# A nanobody against a Pseudomonas colicin immunity domain-containing protein

Target, a Pseudomonas colicin immunity domain-containing protein (possibly one domain of it): MNSPCVEYRDLMWKYLSGELSVLAFQMSYIDKFKGERRALDEDVFLLLDELFGDADAYTEDEGLLMEDSEFYLDEQRFKEKVKYVFDKLRLKTG

Starting nanobody, numbered sequentially along the chain: QVQLVESGGGSVQAGGSLRLSCAASGNTSRIEVMGWFRQAPGKEREGVAALDISDGDTYYADSVKGRFTVSLDNAKNTVYLQMNSLKPEDTALYYCAAEEASPTGAVLAIGDVDYWGQGTQVTVSA

Backbone model:
């Protein structure tokens, strides 16, 4: 079985590599993290929790993006957040 | 400039194996991640496997985990894709891809690929 870091980084790469759409990734990530019950290292938990907030802030609603661009994320900004967390998790498993 | 040349594609029956090769030439010293994408007819290109040259780390699409292995011969600047237990849904044009190191990190995200090969066809019949 894979470690939690491997599981999450692999899910992130499915999105980054084009296998998953941003909406499918958003839904899958939120569901996975909400259901997470394993004892995670604190630094891993903080990375995943921050990305959970980013996933929650992602929207395709242009009205929301225009109303509060500091809160809501478009896909470009969300992708950058995912890429960052992916790279940090990858380094912890290498 | 970097050139990527794939080889090893072909036709095989389901359950069979193939090994793809991708030779990199040119100024390869800046390449950090190499890997493979594929594009089935009527579908968008998607990632298959990647290898980070700096630390040897590998990562895979869920659909190929346990069946495909990406590896590197650093002396030859050649990345390989060993494909075992092939299924008809693996039929696609397979592309070698490479990304240079960057301040934002190289992870071989599809929009960040710097160099593509020409593609090699893999056909898996039932």
């Amino acid at each position: 079985m894979n470690s939690p870091c491997v599981e999450y980084r692999d899910l992130m790469w499915k999105y980054l590599s084009g296998e998953l759409s941003v909406l499918a990734f958003q839904m899958s990530y939120i569901d996975k993290f909400k259901g997470e019950r394993r004892a995670l290292d604190e630094d891993v938990f903080l990375l995943l929790d921050e990305l959970f907030g980013d996933a929650d802030a992602y929207t395709e609603d242009e009205g929301l993006l225009m109303e509060d661009s500091e809160f809501y994320l478009d896909e470009q900004r969300f992708k950058e957040k995912v890429k960052y967390v992916f790279d940090k998790l990858r380094l912890k498993t290498g | 400039q970097v050139q990527l040349v794939e080889s090893g594609g072909g036709s095989v029956q389901a359950g069979g194996s193939l090994r793809l090769s991708c030779a990199a030439s040119g100024n390869t010293s800046r390449i950090e991640v190499m890997g493979w994408f594929r594009q089935a007819p009527g579908k968008e290109r998607e990632g298959v496997a990647a290898l980070d040259i700096s630390d040897g780390d590998t990562y895979y699409a869920d659909s190929v985990k346990g069946r495909f292995t990406v590896s590197l011969d650093n002396a030859k600047n050649t990345v390989y894709l060993q494909m075992n237990s092939l299924k008809p849904e693996d039929t696609a044009l397979y592309y070698c891809a490479a990304e240079e190191a960057s301040p934002t990190g190289a992870v071989l995200a599809i929009g960040d690929v710097d160099y593509w090969g020409q593609g090699t066809q893999v056909t898996v019949s039932a």

All structures and binding outcomes here are computed predictions, with no measurements behind them.

## The CDR2 and CDR3 loops

Step 1 made the binder substitution Y59E in CDR2, and the predicted binding outlook was negative. The tyrosine had lain against target W13, F86 and R90. Glutamate reached W13 and F86 and formed a salt bridge with target R9, but it left R90 and sat near the like-charged target D10. Binder D57 also lost its bridge to R90, so the losses may have outweighed the new pairing.

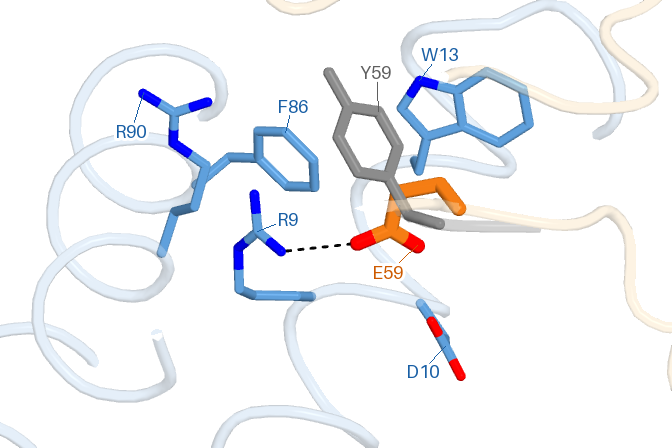
Y59E beside target R9, D10, W13, F86 and R90, with the old side chain gray, the new one orange and target residues blue. Dashes in these pictures mark polar contacts in a single prediction; a bond that most other predictions lack is treated as absent in the text.

Step 2 combined A109P and I110F in CDR3, which sharply lowered predicted binding. Binder A109 had rested against target L16, while I110 touched target S17 and made a backbone hydrogen bond with L16. The variant could not be placed reliably. Proline's rigidity or phenylalanine's bulk may have disturbed this close fit.

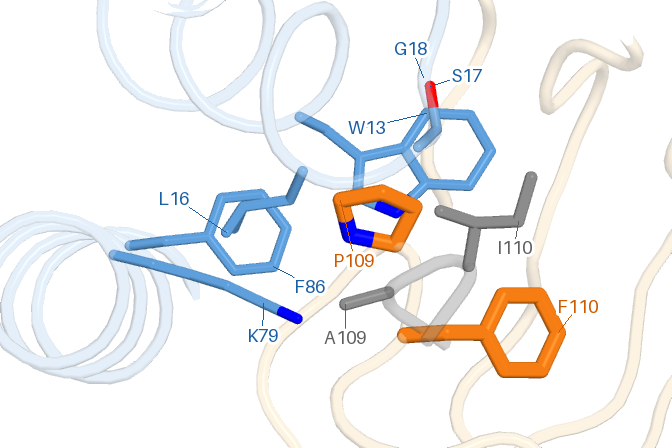
I110F and A109P laid onto the parent's pose, near target L16, S17 and G18.

With V33S and D52F in place at step 3, the binder underperformed the parent sequence in the prediction. Position 33, in CDR1, made no lasting contact in either form. In CDR2, phenylalanine lay against target F86 and R90 but gave up the aspartate's salt bridge to R90, and binder D57 lost its bridge to target R9. Either these losses or an indirect effect of V33S could have been responsible.

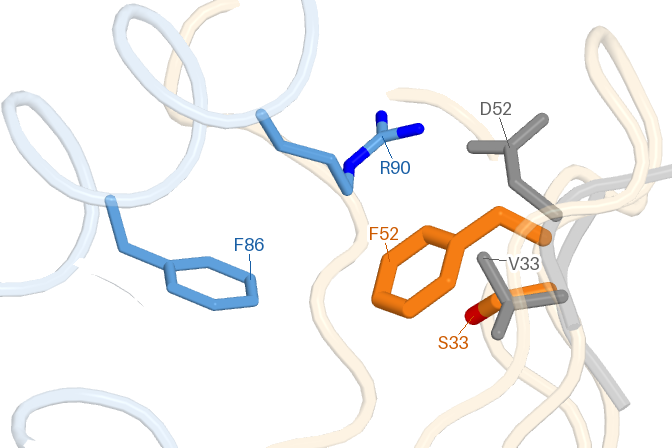
D52F and V33S, with target F86 and R90.

The step 4 variant, L108Y with A109V, was expected to lose affinity. Binder L108 had only grazed target W13, and A109 had sat against target L16. No dependable binding geometry emerged, so crowding by the larger side chains was only a possible explanation.

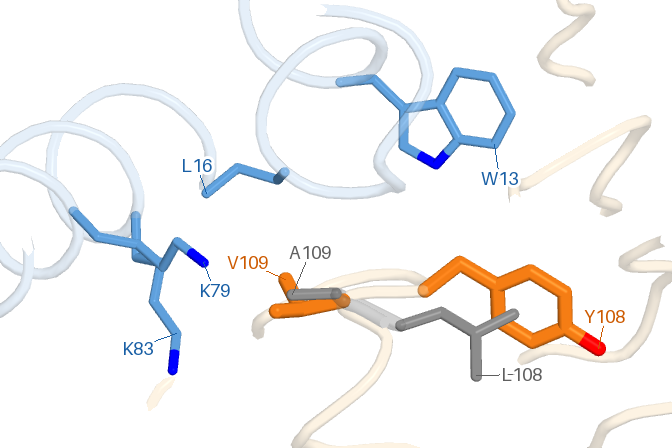
A109V and L108Y near target W13, L16, K79 and K83.

For step 5, Y59G with D112N, the computed outlook was strongly negative. Glycine removed the ring that had covered target W13, F86 and R90, while asparagine removed the CDR3 charge that had paired with target K79 and K83. The variant's placement was uncertain, and the two effects could not be separated.

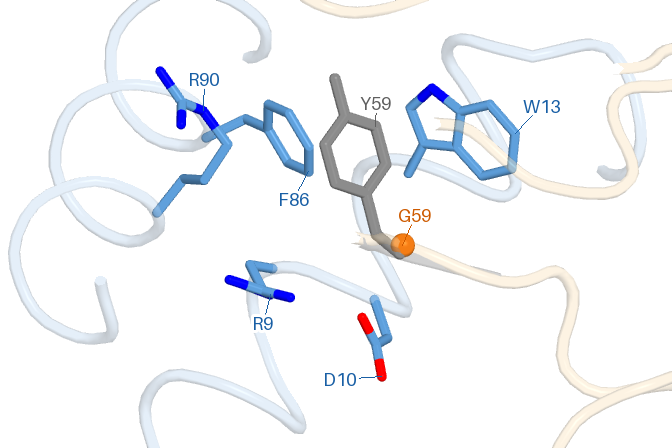
Y59G laid onto the parent's pose, beside target R9, W13, F86 and R90.

## Around target R90, K83 and W13

Step 6 introduced D52Y, D112M and V113I, which together raised predicted binding and were carried forward. Y52 lay against target R90 without the former salt bridge. M112 exchanged bridges to target K79 and K83 for packing along K79, E80 and K83, while position 113 still made no lasting contact. Long charged side chains have nonpolar stems, which may have suited the ring and the methionine, although no single substitution could be credited.

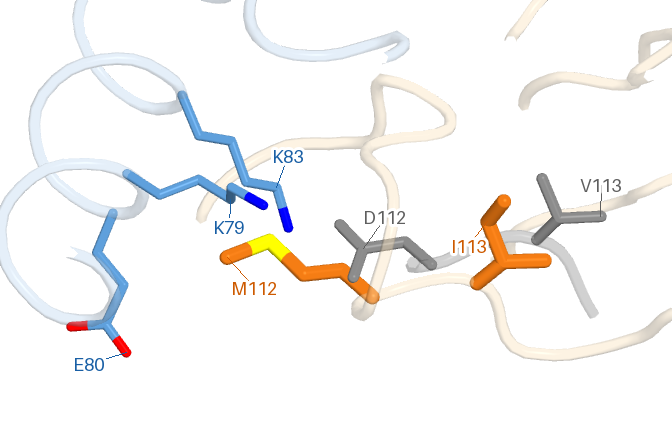
D112M and V113I beside target K79, E80 and K83.

With Y59D in place at step 7, the binder outperformed the new parent sequence in the model, and the substitution was kept. Aspartate gave up the tyrosine's contacts with target F86 and R90, retained W13, and turned a hydrogen bond with target R9 into a salt bridge, despite the nearby D10. Binder D57 and T58 also regained their links to R9.

Charge alone could not explain this, since glutamate had also paired with R9 in step 1. The shorter aspartate may have fitted better, or Y52, absent then, may have made the ring at 59 dispensable.

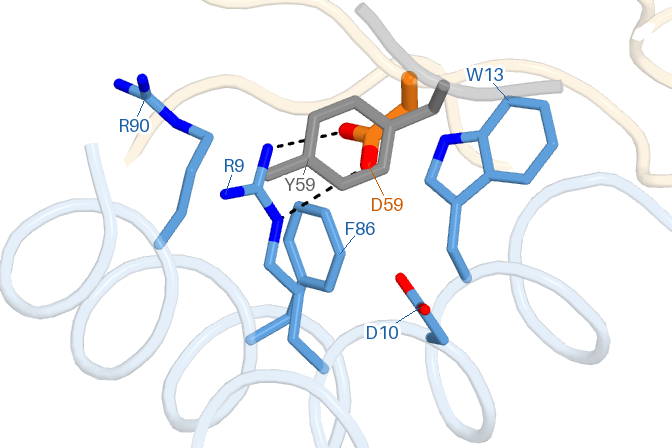
Y59D among target R9, D10, W13, F86 and R90.

The step 8 variant, A50M with T58R in CDR2, was predicted to gain affinity and became the parent sequence. Alanine had touched target W13, and the longer methionine reached S17 as well. R58 only brushed target R9, losing the threonine's backbone hydrogen bond. Binder A61 also met W13, and T104 met target K83. Fuller packing around W13 was a plausible cause, but neither substitution was tried alone.

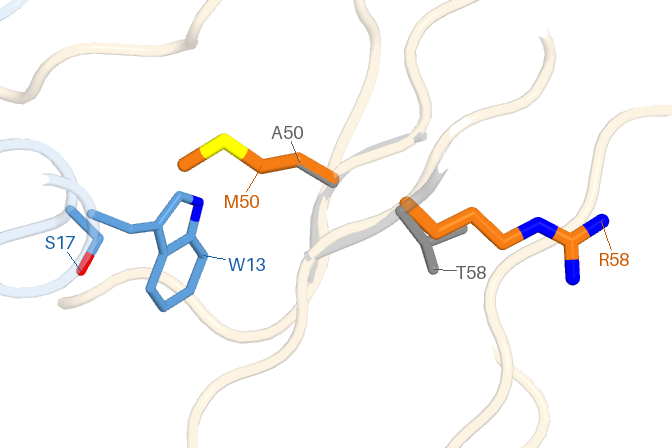
A50M and T58R, with target W13 and S17.

## CDR3 residue 108 and the aromatic contact in CDR2

Step 9, L108S, had a strongly negative predicted outlook. The leucine had made only glancing contact with target L16, and serine did the same with target K83. Yet the contacts of binder M50 with target S17, A61 with W13 and T104 with K83 all disappeared. This suggested that leucine supported the shape of CDR3.

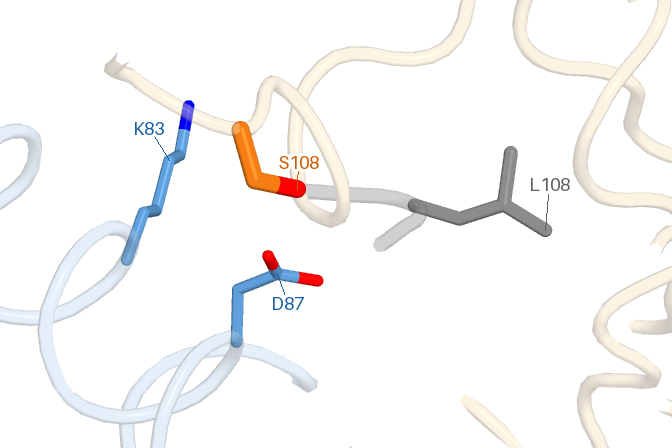
L108S near target K83 and D87, with the old binder laid onto the new pose.

In step 10, Y52T and D55Y greatly lowered computed binding. Binder Y52 had by then lain against both target F86 and R90, and D55 had formed a salt bridge with R90. No trustworthy complex was obtained. Removing both the ring at 52 and the charge at 55 probably left R90 poorly matched.

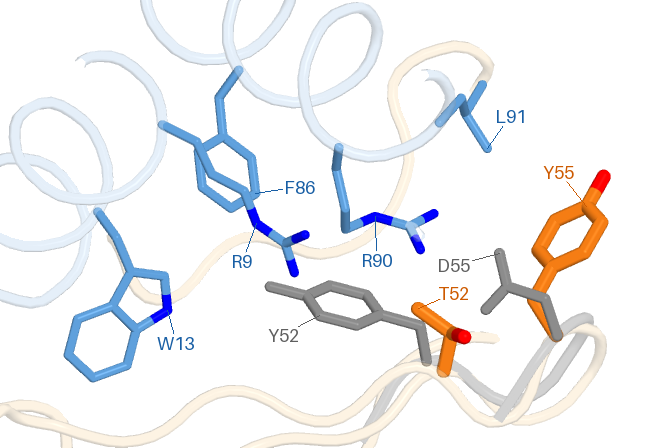
Y52T and D55Y laid onto the parent's pose, near target F86, R90 and L91.

With Y52F, A106G and M112D in place at step 11, the binder was predicted to fall far short of the parent sequence. F52 kept the contacts with target F86 and R90, and G106 lost the alanine's faint touch on target D87. D112 traded packing against target K79 and E80 for bridges to K79 and K83, while binder E99 lost its own bridge to K83. Restoring the aspartate's pairings was thus not enough. The missing methionine, the missing hydroxyl or a more flexible loop could each have contributed.

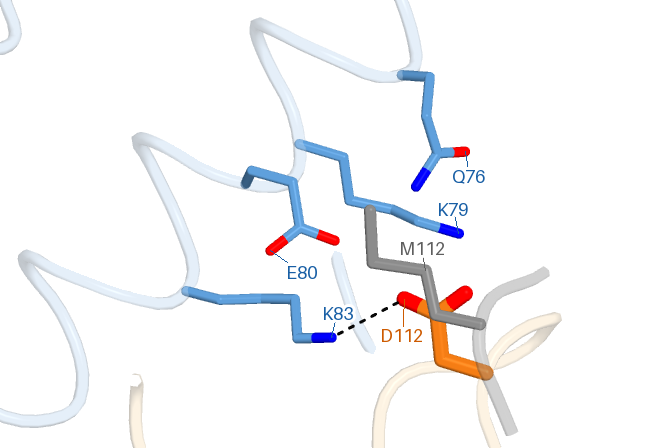
M112D beside target Q76, K79, E80 and K83.

The step 12 variant, L108D, was expected to lose much of its affinity. Where leucine had skimmed target L16, aspartate found no stable partner, and the binder shifted on the target. Binder M50 left target S17, and T104 lost both its contact with K83 and its backbone hydrogen bond with Y84. As with serine, a small polar residue seemed unable to take over leucine's supporting role.

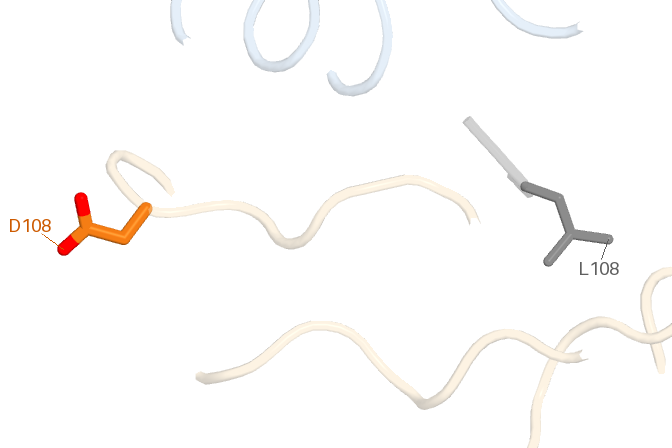
L108D, with the old binder laid onto the new pose and no target residue close enough to draw.

## The charged partners and the CDR3 backbone

For step 13, comprising D57E, E99Q and A109Y, the modelled outlook was strongly negative. Binder D57 had bridged target R9 and R90, E99 had paired with target K83, and A109 had lain against target L16. The model settled on no clear arrangement. A lengthened acid, a lost charge and a bulky ring in place of a methyl group were all possible causes.

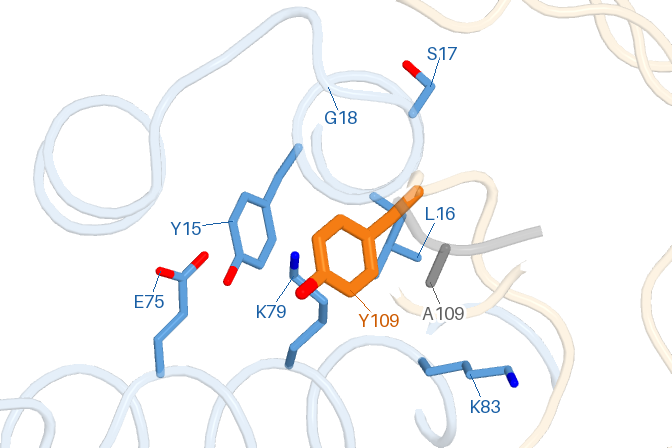
A109Y laid onto the parent's pose, near target L16, K79 and K83.

At step 14, Y52K, D55T and T104L lowered predicted binding by a wide margin. The CDR2 substitutions removed the ring and the acid beside target R90 and introduced a positive charge that might repel it. Binder T104 had touched target K83 and bonded to Y84 through the backbone. Without a reliable model of the complex, leucine's part remained unknown.

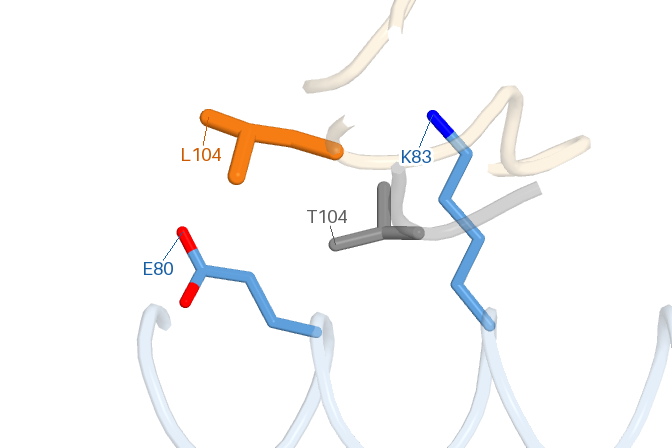
T104L laid onto the parent's pose, beside target E80 and K83.

With T104W in place at step 15, the binder roughly matched the parent sequence in predicted binding, and the substitution was not kept. Tryptophan preserved the K83 contact and the Y84 backbone bond and also reached target E80, while binder M112 exchanged E80 for K83. The position apparently had room for bulk, but contacts were largely redistributed.

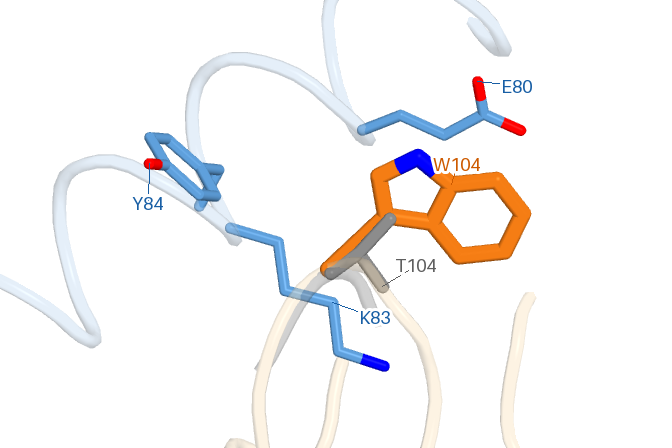
W104, from the T104W substitution, with target E80, K83 and Y84.

The step 16 variant, with D57N, S102T and I110F, was predicted to lose affinity heavily. Asparagine removed the charge that had bridged target R9 and R90, whereas binder S102 had scarcely reached target K83. I110 had rested on target G18, with backbone hydrogen bonds to L16 and K79. The pose was unresolved, as in step 2, which cast suspicion on the shared I110F without isolating it.

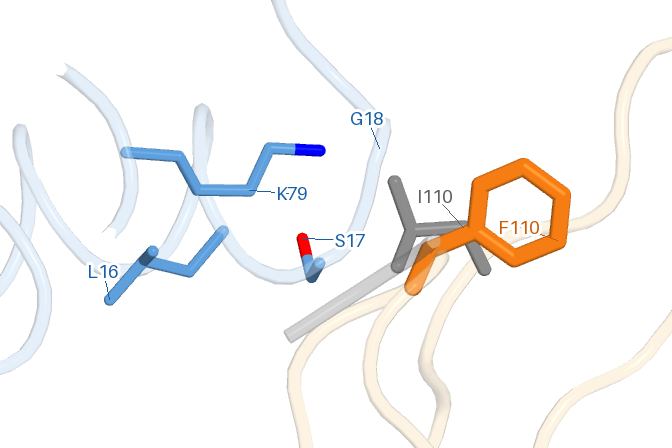
I110F near target L16, S17, G18 and K79.

## The resulting interface

The best design was the step 8 sequence, carrying A50M, D52Y, T58R, Y59D, D112M and V113I. It was predicted to bind far better than the starting nanobody, with moderate confidence in its interface.

Final sequence: QVQLVESGGGSVQAGGSLRLSCAASGNTSRIEVMGWFRQAPGKEREGVAMLYISDGDRDYADSVKGRFTVSLDNAKNTVYLQMNSLKPEDTALYYCAAEEASPTGAVLAIGMIDYWGQGTQVTVSA

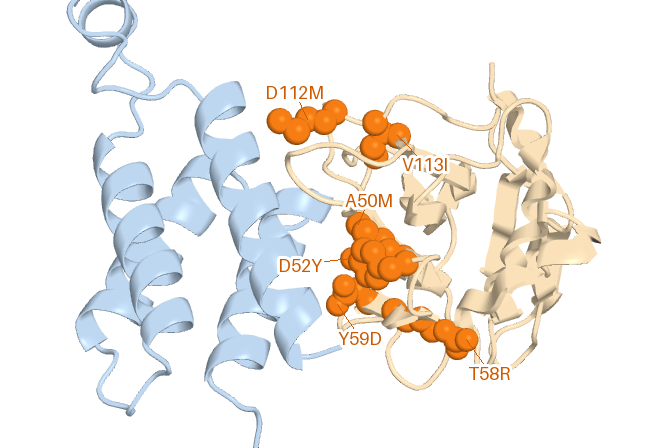
The final complex, with the target pale blue, the binder pale orange and side chains that differ from the start as orange spheres.

The predictions favored aspartates at binder positions 55, 57 and 59 facing target R9 and R90, with tyrosine at 52 against F86 and R90. They favored nonpolar cover for target W13 and L16, supplied by binder M50, A61, V107 and A109. Along target K79, E80 and K83, the preferred design combined methionine at 112 with a salt bridge from E99. Framework F37, G47 and D62 held target S17 and K14, and the backbone at 104 and 110 anchored CDR3, with either threonine or tryptophan tolerated at 104.

The clearest thing to avoid was a small polar replacement for binder L108, despite its minimal contact with the target. Enlarging A109 or I110, or removing the charge at 55 or 57, was also disfavored, though only ever in combination with other substitutions.